Minibinder mutations against a Fusobacterium glucosaminidase domain-containing protein

A tryptophan on a loop marked the binding site on the target, a glucosaminidase domain-containing protein from Fusobacterium. Beside it ran helices bearing both nonpolar and charged side chains. The binder was a 63-residue helical minibinder. No affinity was measured for any design, and every structure and outcome here is a computed prediction.

Target sequence: MKIKKYLFLGLFIMAILFKYSDKKVDDNILKKVEYKKIEVNDVAELYEERDNEGLYVYSNSDLDLRELSSEERKDAFVQLLLPAITVVHEEIRNDKEIIKKLKEKAELTEEEKEYSENIFSRYKVKYGNWQELESKMIIYPASLILTQGALESAWGTSRFFREGNNIFGMWSSNPNEPRMAAKGEGIMDLYLI

Starting binder sequence: MTRKERAKRIKKIADKLEKLIPELAEALSEEDRDPSDEQRKYAKKIKKKLRKVIAEAWEMEAQ

Predicted complex (target, then binder):
Amino acid sequence: MKIKKYLFLGLFIMAILFKYSDKKVDDNILKKVEYKKIEVNDVAELYEERDNEGLYVYSNSDLDLRELSSEERKDAFVQLLLPAITVVHEEIRNDKEIIKKLKEKAELTEEEKEYSENIFSRYKVKYGNWQELESKMIIYPASLILTQGALESAWGTSRFFREGNNIFGMWSSNPNEPRMAAKGEGIMDLYLI
Amino acid sequence: MTRKERAKRIKKIADKLEKLIPELAEALSEEDRDPSDEQRKYAKKIKKKLRKVIAEAWEMEAQ
Repeated sequence: MKIKKYLFLGLFIMAILFKYSDKKVDDNILKKVEYKKIEVNDVAELYEERDNEGLYVYSNSDLDLRELSSEERKDAFVQLLLPAITVVHEEIRNDKEIIKKLKEKAELTEEEKEYSENIFSRYKVKYGNWQELESKMIIYPASLILTQGALESAWGTSRFFREGNNIFGMWSSNPNEPRMAAKGEGIMDLYLI
Repeated sequence: MTRKERAKRIKKIADKLEKLIPELAEALSEEDRDPSDEQRKYAKKIKKKLRKVIAEAWEMEAQ
């Protein structure tokens, strides 16, 4: 089965951002990162100047990176994913600020408890272990994240990536997962530095 | 720095890493099969190059 490349990237982007779609926000304490969704229909649109547009992610319906030269494909892969990575980085920064405030409060509101329970669960930390949680909220360089994506997907062209079979499982920290045989047995060593 | 300039720098680092990681994986596989001093030194050389590029990634993107 062939999966359109916009579907592959859309699934990745949507999985990163999907968990925030139903989140309730307290404007004073539980502030949410705002971003807009930009629909793109061809590769040229990835290169439009957007320096003053704030945070955004791309969505697309028929973008096919396989038809590009090797260098054009690498450039397009970065242009397509980097905005989403930037949003995720800002969301982690925002969550770190909130957690820093919450750990110092004597009592949390019901909404704050629900939020913090979600964050502890997301990072697989026992609730109340604030120091362990904060140590795991790491903002990895975008180049490392993109390298893992490139290795797992051959810059967006691999069979696994195109077919969607293991798209979001590929971001697991399990080095023995046979998610991309030609990829990233060394990628876990990057995180040991 | 513009978003486009930042993306170009990030792409360069990612391209270096994408080439070095498979080279390291291959070197580690050969070291497991034939753990000679030459193979061990070769794998260490690639690890050193890789760590240098990772350090560049952290420095460049620390703002």

Each round mutated the working design, meaning the best so far, and was judged against it. Mutations always refer to the binder.

Round 1. Ile21Thr changed a first-helix residue that had rested against the target's Leu151 and Leu190. The variant was predicted to bind less avidly than the working design and was dropped. It could not be placed reliably on the target. A smaller, polar side chain probably made a poor partner for these leucines.

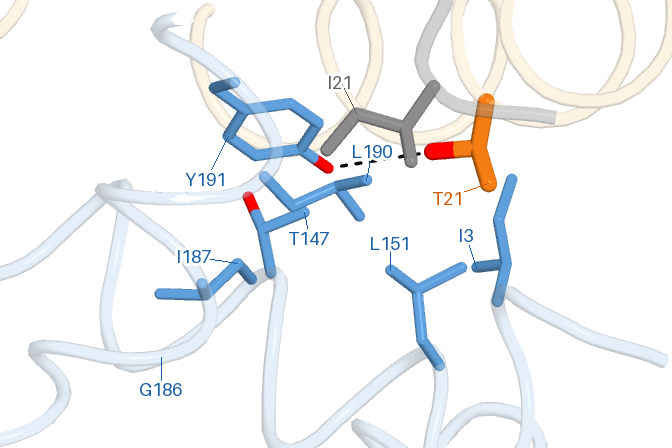
Ile21Thr near target Leu151, Ile187 and Leu190, with the old side chain gray, the new one orange and target residues blue. Throughout, dashed lines are the polar contacts of just the one model drawn; a bond that most other predictions lack is treated as absent in the text.

Round 2. Glu18Arg and Leu24Met were combined in the first helix. Glu18 had lain against the target's Leu151 and Trp155, while Leu24 had no consistent contact. The predicted effect was much weaker binding, and neither was kept. No dependable complex emerged. The longer, oppositely charged arginine may have fitted badly beside the tryptophan, though its effect was not isolated.

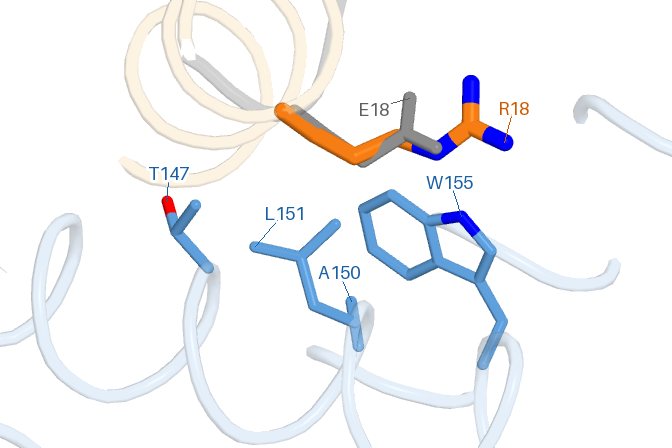
Glu18Arg with target Thr147, Ala150, Leu151 and Trp155.

Round 3. Lys11Asp was paired with Ala57Gly. Lys11, in the first helix, had formed salt bridges to target Glu71 and Asp75 and touched Val78; Ala57, in the second, had sat against target Pro141 and Leu144. With both made, binding was expected to be far poorer, and they were discarded. The binder's position became uncertain. Aspartate would have faced like charges, and glycine both removes a methyl group and destabilizes helices, so either could have been responsible.

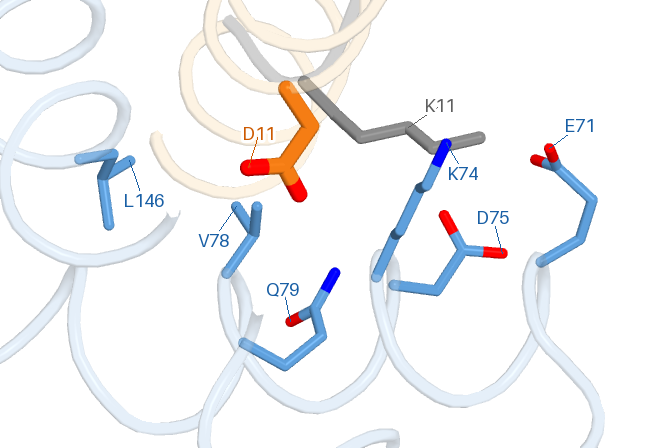
Lys11Asp, laid onto the earlier design's pose, with target Glu71, Lys74, Asp75 and Val78.

Round 4. Arg3Tyr altered the start of the first helix. Arg3 had lain along target Arg50 and Asp51, hydrogen-bonding to Tyr56 and to the backbone of Arg50 and Gly54. The variant was predicted to bind about as before, so Arg3 stayed. The tyrosine leaned on target Leu82 instead, and binder Leu50 lost touch with target Leu190. The new nonpolar contact may have offset the lost hydrogen bonds.

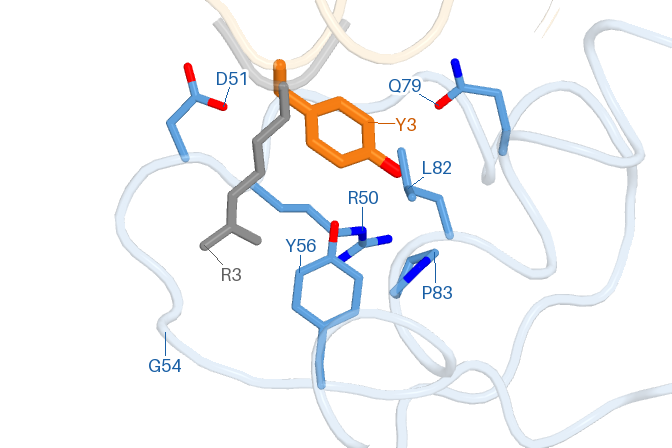
Arg3Tyr with target Arg50, Asp51, Gly54, Tyr56 and Leu82.

Round 5. Ala7Tyr and Leu17His both lay in the first helix. Ala7 had grazed target Val78, Gln79 and Leu82, and Leu17 had pressed against target Thr147. The model expected binding to fall, and the pair was dropped. Without a trustworthy structure, the cause was unclear: tyrosine may have been too bulky for the alanine's space, or histidine too polar for its own.

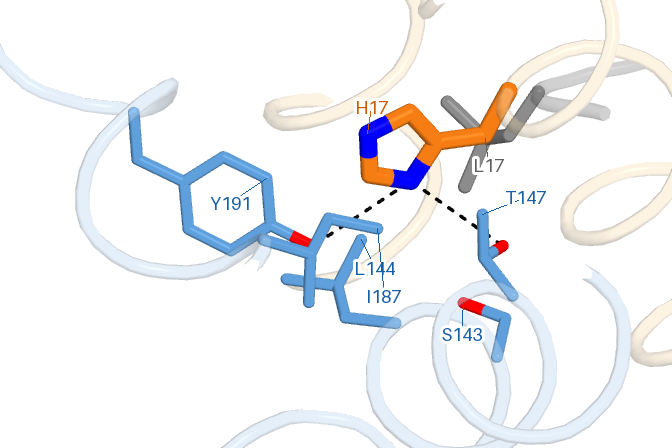
Leu17His with target Ser143, Leu144 and Thr147.

Round 6. Arg3Glu came with Ala7Gly. Arg3 had hydrogen-bonded to the target loop around Asp51, and Ala7 had lightly touched the target helix bearing Val78. Together they were predicted to hinder binding greatly and were rejected. No convincing placement was found. Since tyrosine had been tolerated at position 3, losing arginine seemed an incomplete explanation; repulsion from Asp51 or a helix loosened by glycine could have contributed.

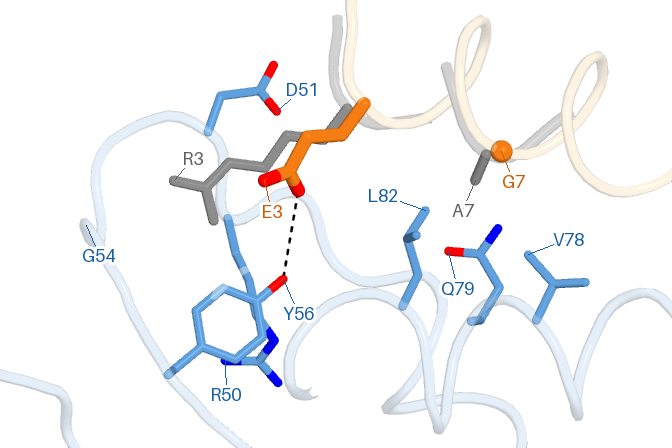
Arg3Glu and Ala7Gly with target Arg50, Asp51, Val78 and Leu82.

Round 7. Lys11Glu and Leu17Asn replaced the lysine bridging target Glu71 and Asp75 and the leucine against target Thr147. This variant was expected to bind far less avidly and was not kept. Its docking was unresolved. As in round 3, an acid at position 11 probably repelled the target's acids, although asparagine, polar and poor at forming helices, may have shared the blame.

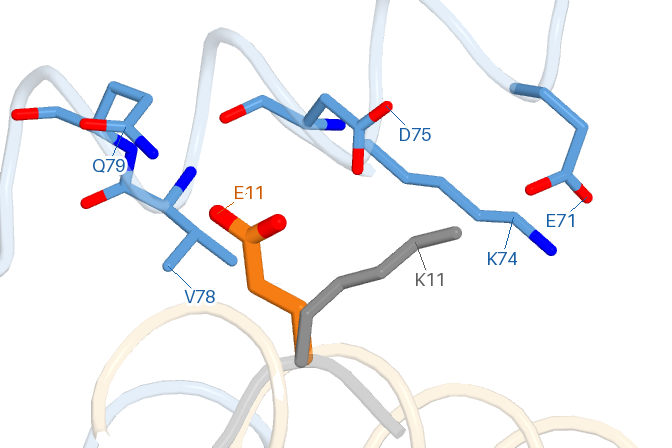
Lys11Glu, laid onto the earlier design's pose, with target Glu71, Lys74, Asp75 and Val78.

Round 8. Ala14Ser and Lys19Phe were made in the first helix. Ala14 had brushed target Ser143, Leu146, Thr147 and Trp155, and Lys19 had sat near the like charge of target Lys74. The computed effect was much weaker binding, and both were dropped. The modelled complex was unreliable, and the earlier contacts did not explain the loss, particularly as a possible repulsion had been removed.

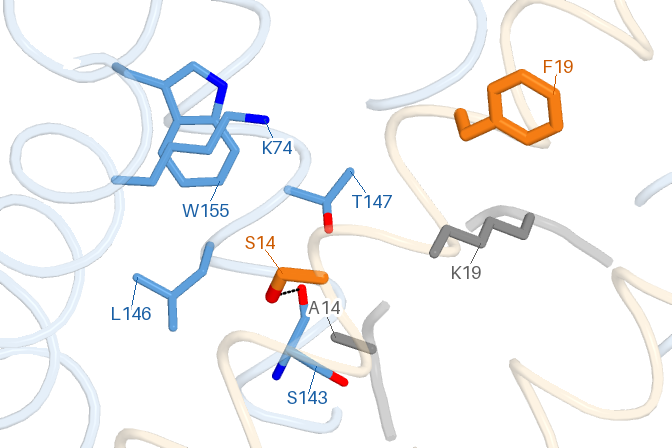
Ala14Ser and Lys19Phe with target Lys74, Ser143, Leu146, Thr147 and Trp155.

Round 9. Arg3Lys was combined with Trp58Glu. Arg3 had hydrogen-bonded to target Arg50, Gly54 and Tyr56, while Trp58, in the second helix, had covered target Tyr140 and Pro141. With these made, binding was predicted to be far poorer, and neither was retained. No clear binding position remained. Trading a broad ring for a charge against this nonpolar loop was the more plausible cause, but the mutations were not separated.

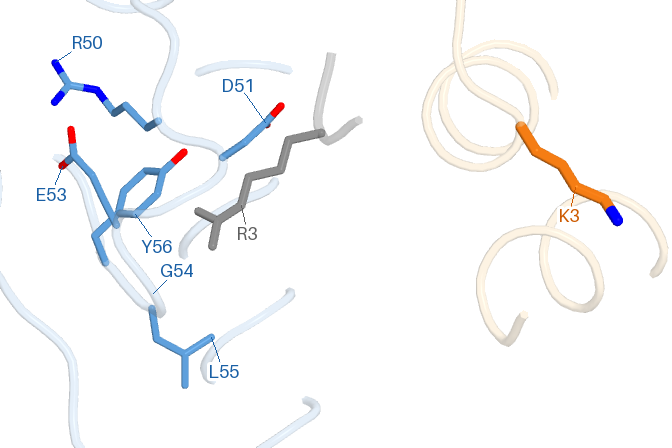
Arg3Lys, laid onto the earlier design's pose, with target Arg50, Asp51, Gly54 and Tyr56.

Round 10. Lys11Leu replaced the lysine that had paired with target Glu71 and Asp75 and touched Val78. The binder was predicted to bind much more tightly, and this became the working design. Leucine nestled against target Lys74, Asp75, Val78 and Trp155. Binder Ala14 also settled against target Ser143, and binder Asp15 no longer lay near the like charge of target Glu71. Nonpolar contact with the valine and tryptophan was apparently worth more than the salt bridges, which also fitted the poor showing of acids here.

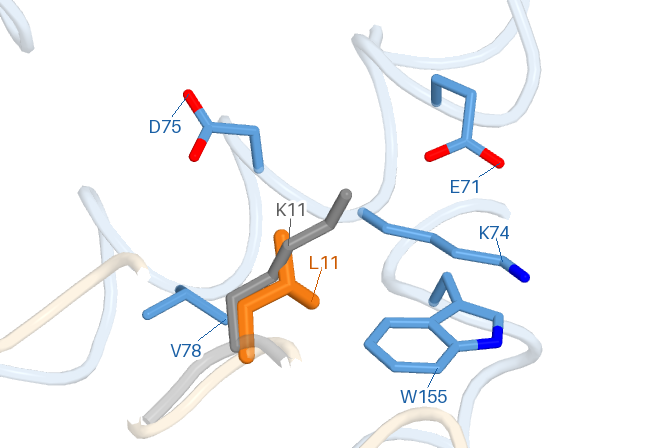
Lys11Leu with target Glu71, Lys74, Asp75, Val78 and Trp155.

Round 11. Leu17Lys was paired with Ile54Leu. Leu17 had contacted target Thr147, and Ile54, in the second helix, had by now only skimmed target Tyr191. The model expected binding to fall, so the working design stood. Lys17 reached target Leu144 and Thr147, Leu54 met Leu144 and Tyr191, and binder Trp58 picked up target Ile193. These added contacts did not account for the decline, though a charge beside Leu144 may have been costly.

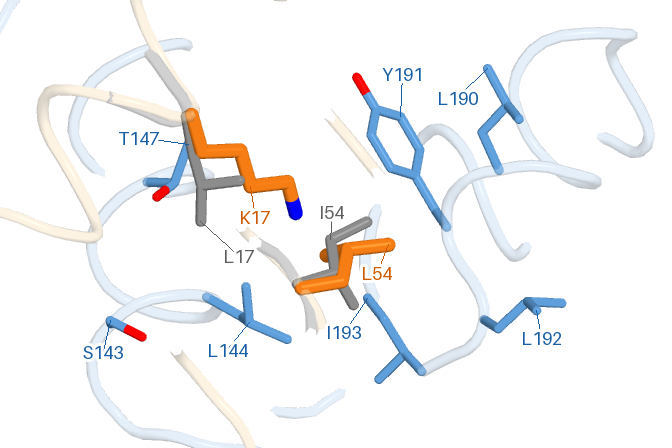
Leu17Lys and Ile54Leu with target Leu144, Thr147, Tyr191 and Ile193.

Round 12. Lys4Arg came with Leu28Glu. Lys4 had hydrogen-bonded to the backbone of target Tyr47, and Leu28 had made no lasting contact. The pair was predicted to help binding and joined the working design. Arg4 lay against Tyr47, while Glu28 stayed off the interface. Binder Glu61 gained a hydrogen bond to the backbone of target Ala142, and binder Ala14 lost its contact with Ser143. Arginine's flat end group may have suited the tyrosine, but neither mutation could be credited alone.

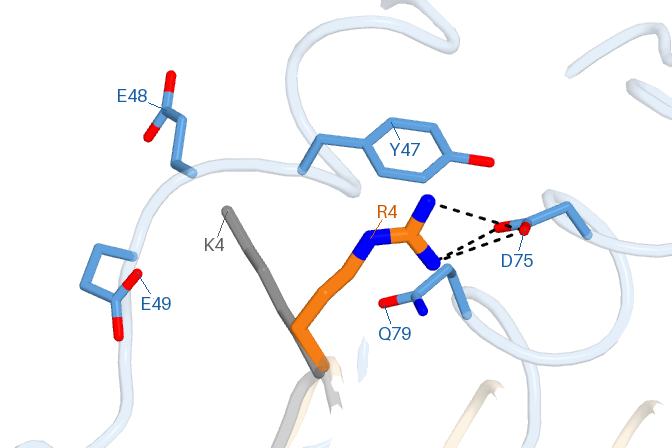
Lys4Arg with target Tyr47, Asp75 and Gln79.

Round 13. Arg51Phe changed a second-helix residue that had only just reached target Leu190. The variant was expected to bind about as well as the working design and was not adopted. The ring met target Leu190 and Ile193, but binder Glu61 lost its hydrogen bond to Ala142. The gain and loss may have cancelled.

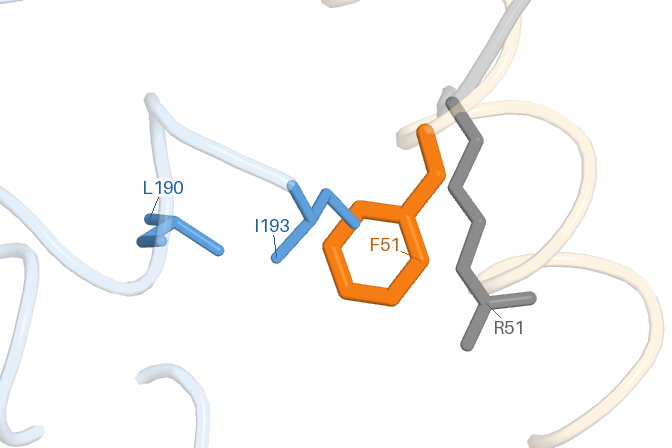
Arg51Phe with target Leu190 and Ile193.

Round 14. Ile21Leu and Leu24Pro lay about a turn apart in the first helix. Ile21 had been seated against target Leu151 and Ile187, and Leu24 had grazed target Leu190. The predicted effect was much weaker binding, and both were discarded. Leu21 kept Leu151 but exchanged Ile187 for Tyr191, Pro24 made no regular contact, and binder Pro22 came away from Leu151. Proline may have distorted the helix, although the leucine's different shape could also have mattered.

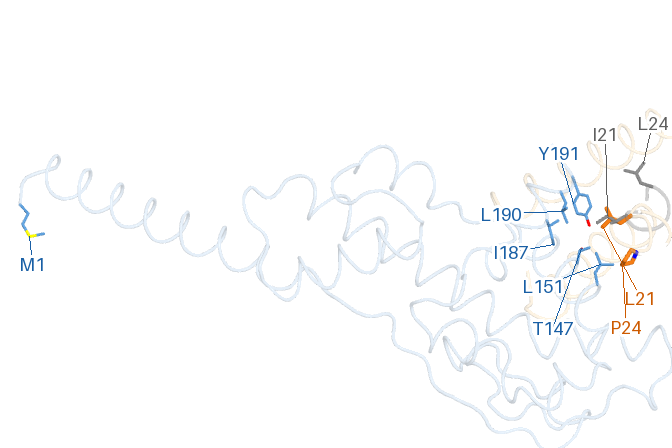
Ile21Leu and Leu24Pro with target Leu151, Ile187, Leu190 and Tyr191.

Round 15. Arg6Leu and Glu18Gln were made in the first helix. Arg6 had been at the fringe of target Leu82 and Thr86, and Glu18 had rested on target Leu151 and Trp155. With both made, binding was expected to be far poorer, and they were dropped. The variant had no credible docked structure. Glutamine resembles glutamate in shape, so charge may have mattered at either position, but the contacts did not show why.

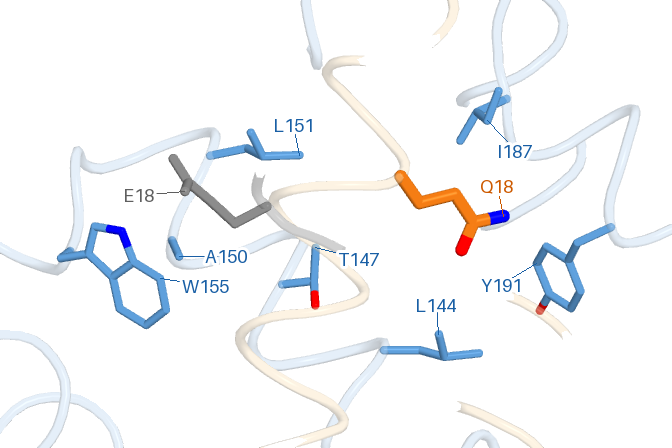
Glu18Gln, laid onto the earlier design's pose, with target Thr147, Leu151 and Trp155.

Round 16. Ala14Thr was combined with Leu17Ala. Ala14 had made only glancing contact with target Ser143, Leu146, Thr147 and Trp155, and Leu17 had leaned on Thr147. The binder was predicted to bind more tightly, and both were adopted. Thr14 hydrogen-bonded to the Ser143 backbone and fitted against Leu146, Thr147 and Trp155. Ala17 still touched Thr147, and binder Arg4 gained a hydrogen bond to target Gln79. Threonine's methyl group may have filled space that serine could not, and alanine may have made room, but their contributions were not separated.

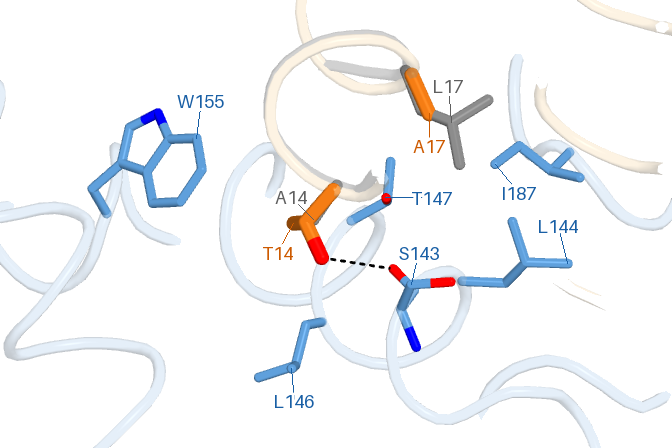
Ala14Thr and Leu17Ala with target Ser143, Leu146, Thr147 and Trp155.

The design from round 16 was the best overall, carrying Lys4Arg, Lys11Leu, Ala14Thr, Leu17Ala and Leu28Glu. It was predicted to bind far better than the starting binder, with a confidently modelled interface.

Final binder sequence: MTRRERAKRILKITDKAEKLIPELAEAESEEDRDPSDEQRKYAKKIKKKLRKVIAEAWEMEAQ

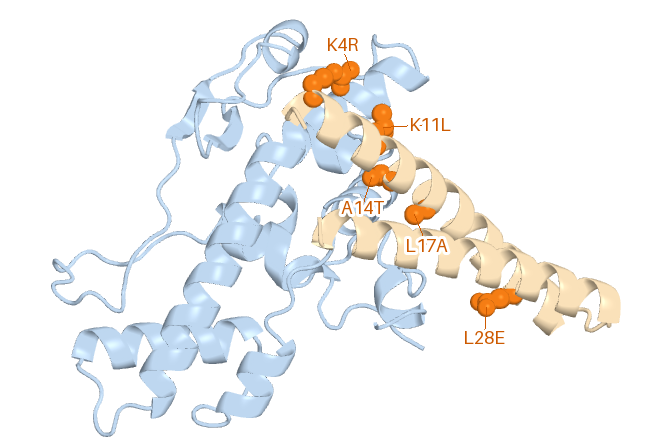
The final complex, with the target pale blue, the binder pale orange and side chains that differ from the start as orange spheres.

The predictions favored a binder that gathered side chains around target Trp155. The clearest preference was for leucine at binder position 11, against Val78 and Trp155, despite the acids nearby. The best design also had threonine at 14, supplying a hydrogen bond and nonpolar contact, a small alanine at 17, and Glu18 and Ile21 against target Leu151. Binder Arg4 met target Tyr47, Asp75 and Gln79, while position 3 accepted arginine or tyrosine. Binder Ile10 lay against target Leu82, and Ala57, Trp58 and Glu61 held the target's Tyr140 to Leu144 stretch.

The predictions disfavored threonine at binder position 21, and phenylalanine at 51 brought no net gain. On the weaker evidence of paired mutations, they also argued against acids at 3, 11 or 58, polar residues at 17, replacing Glu18, and glycine or proline within the helices.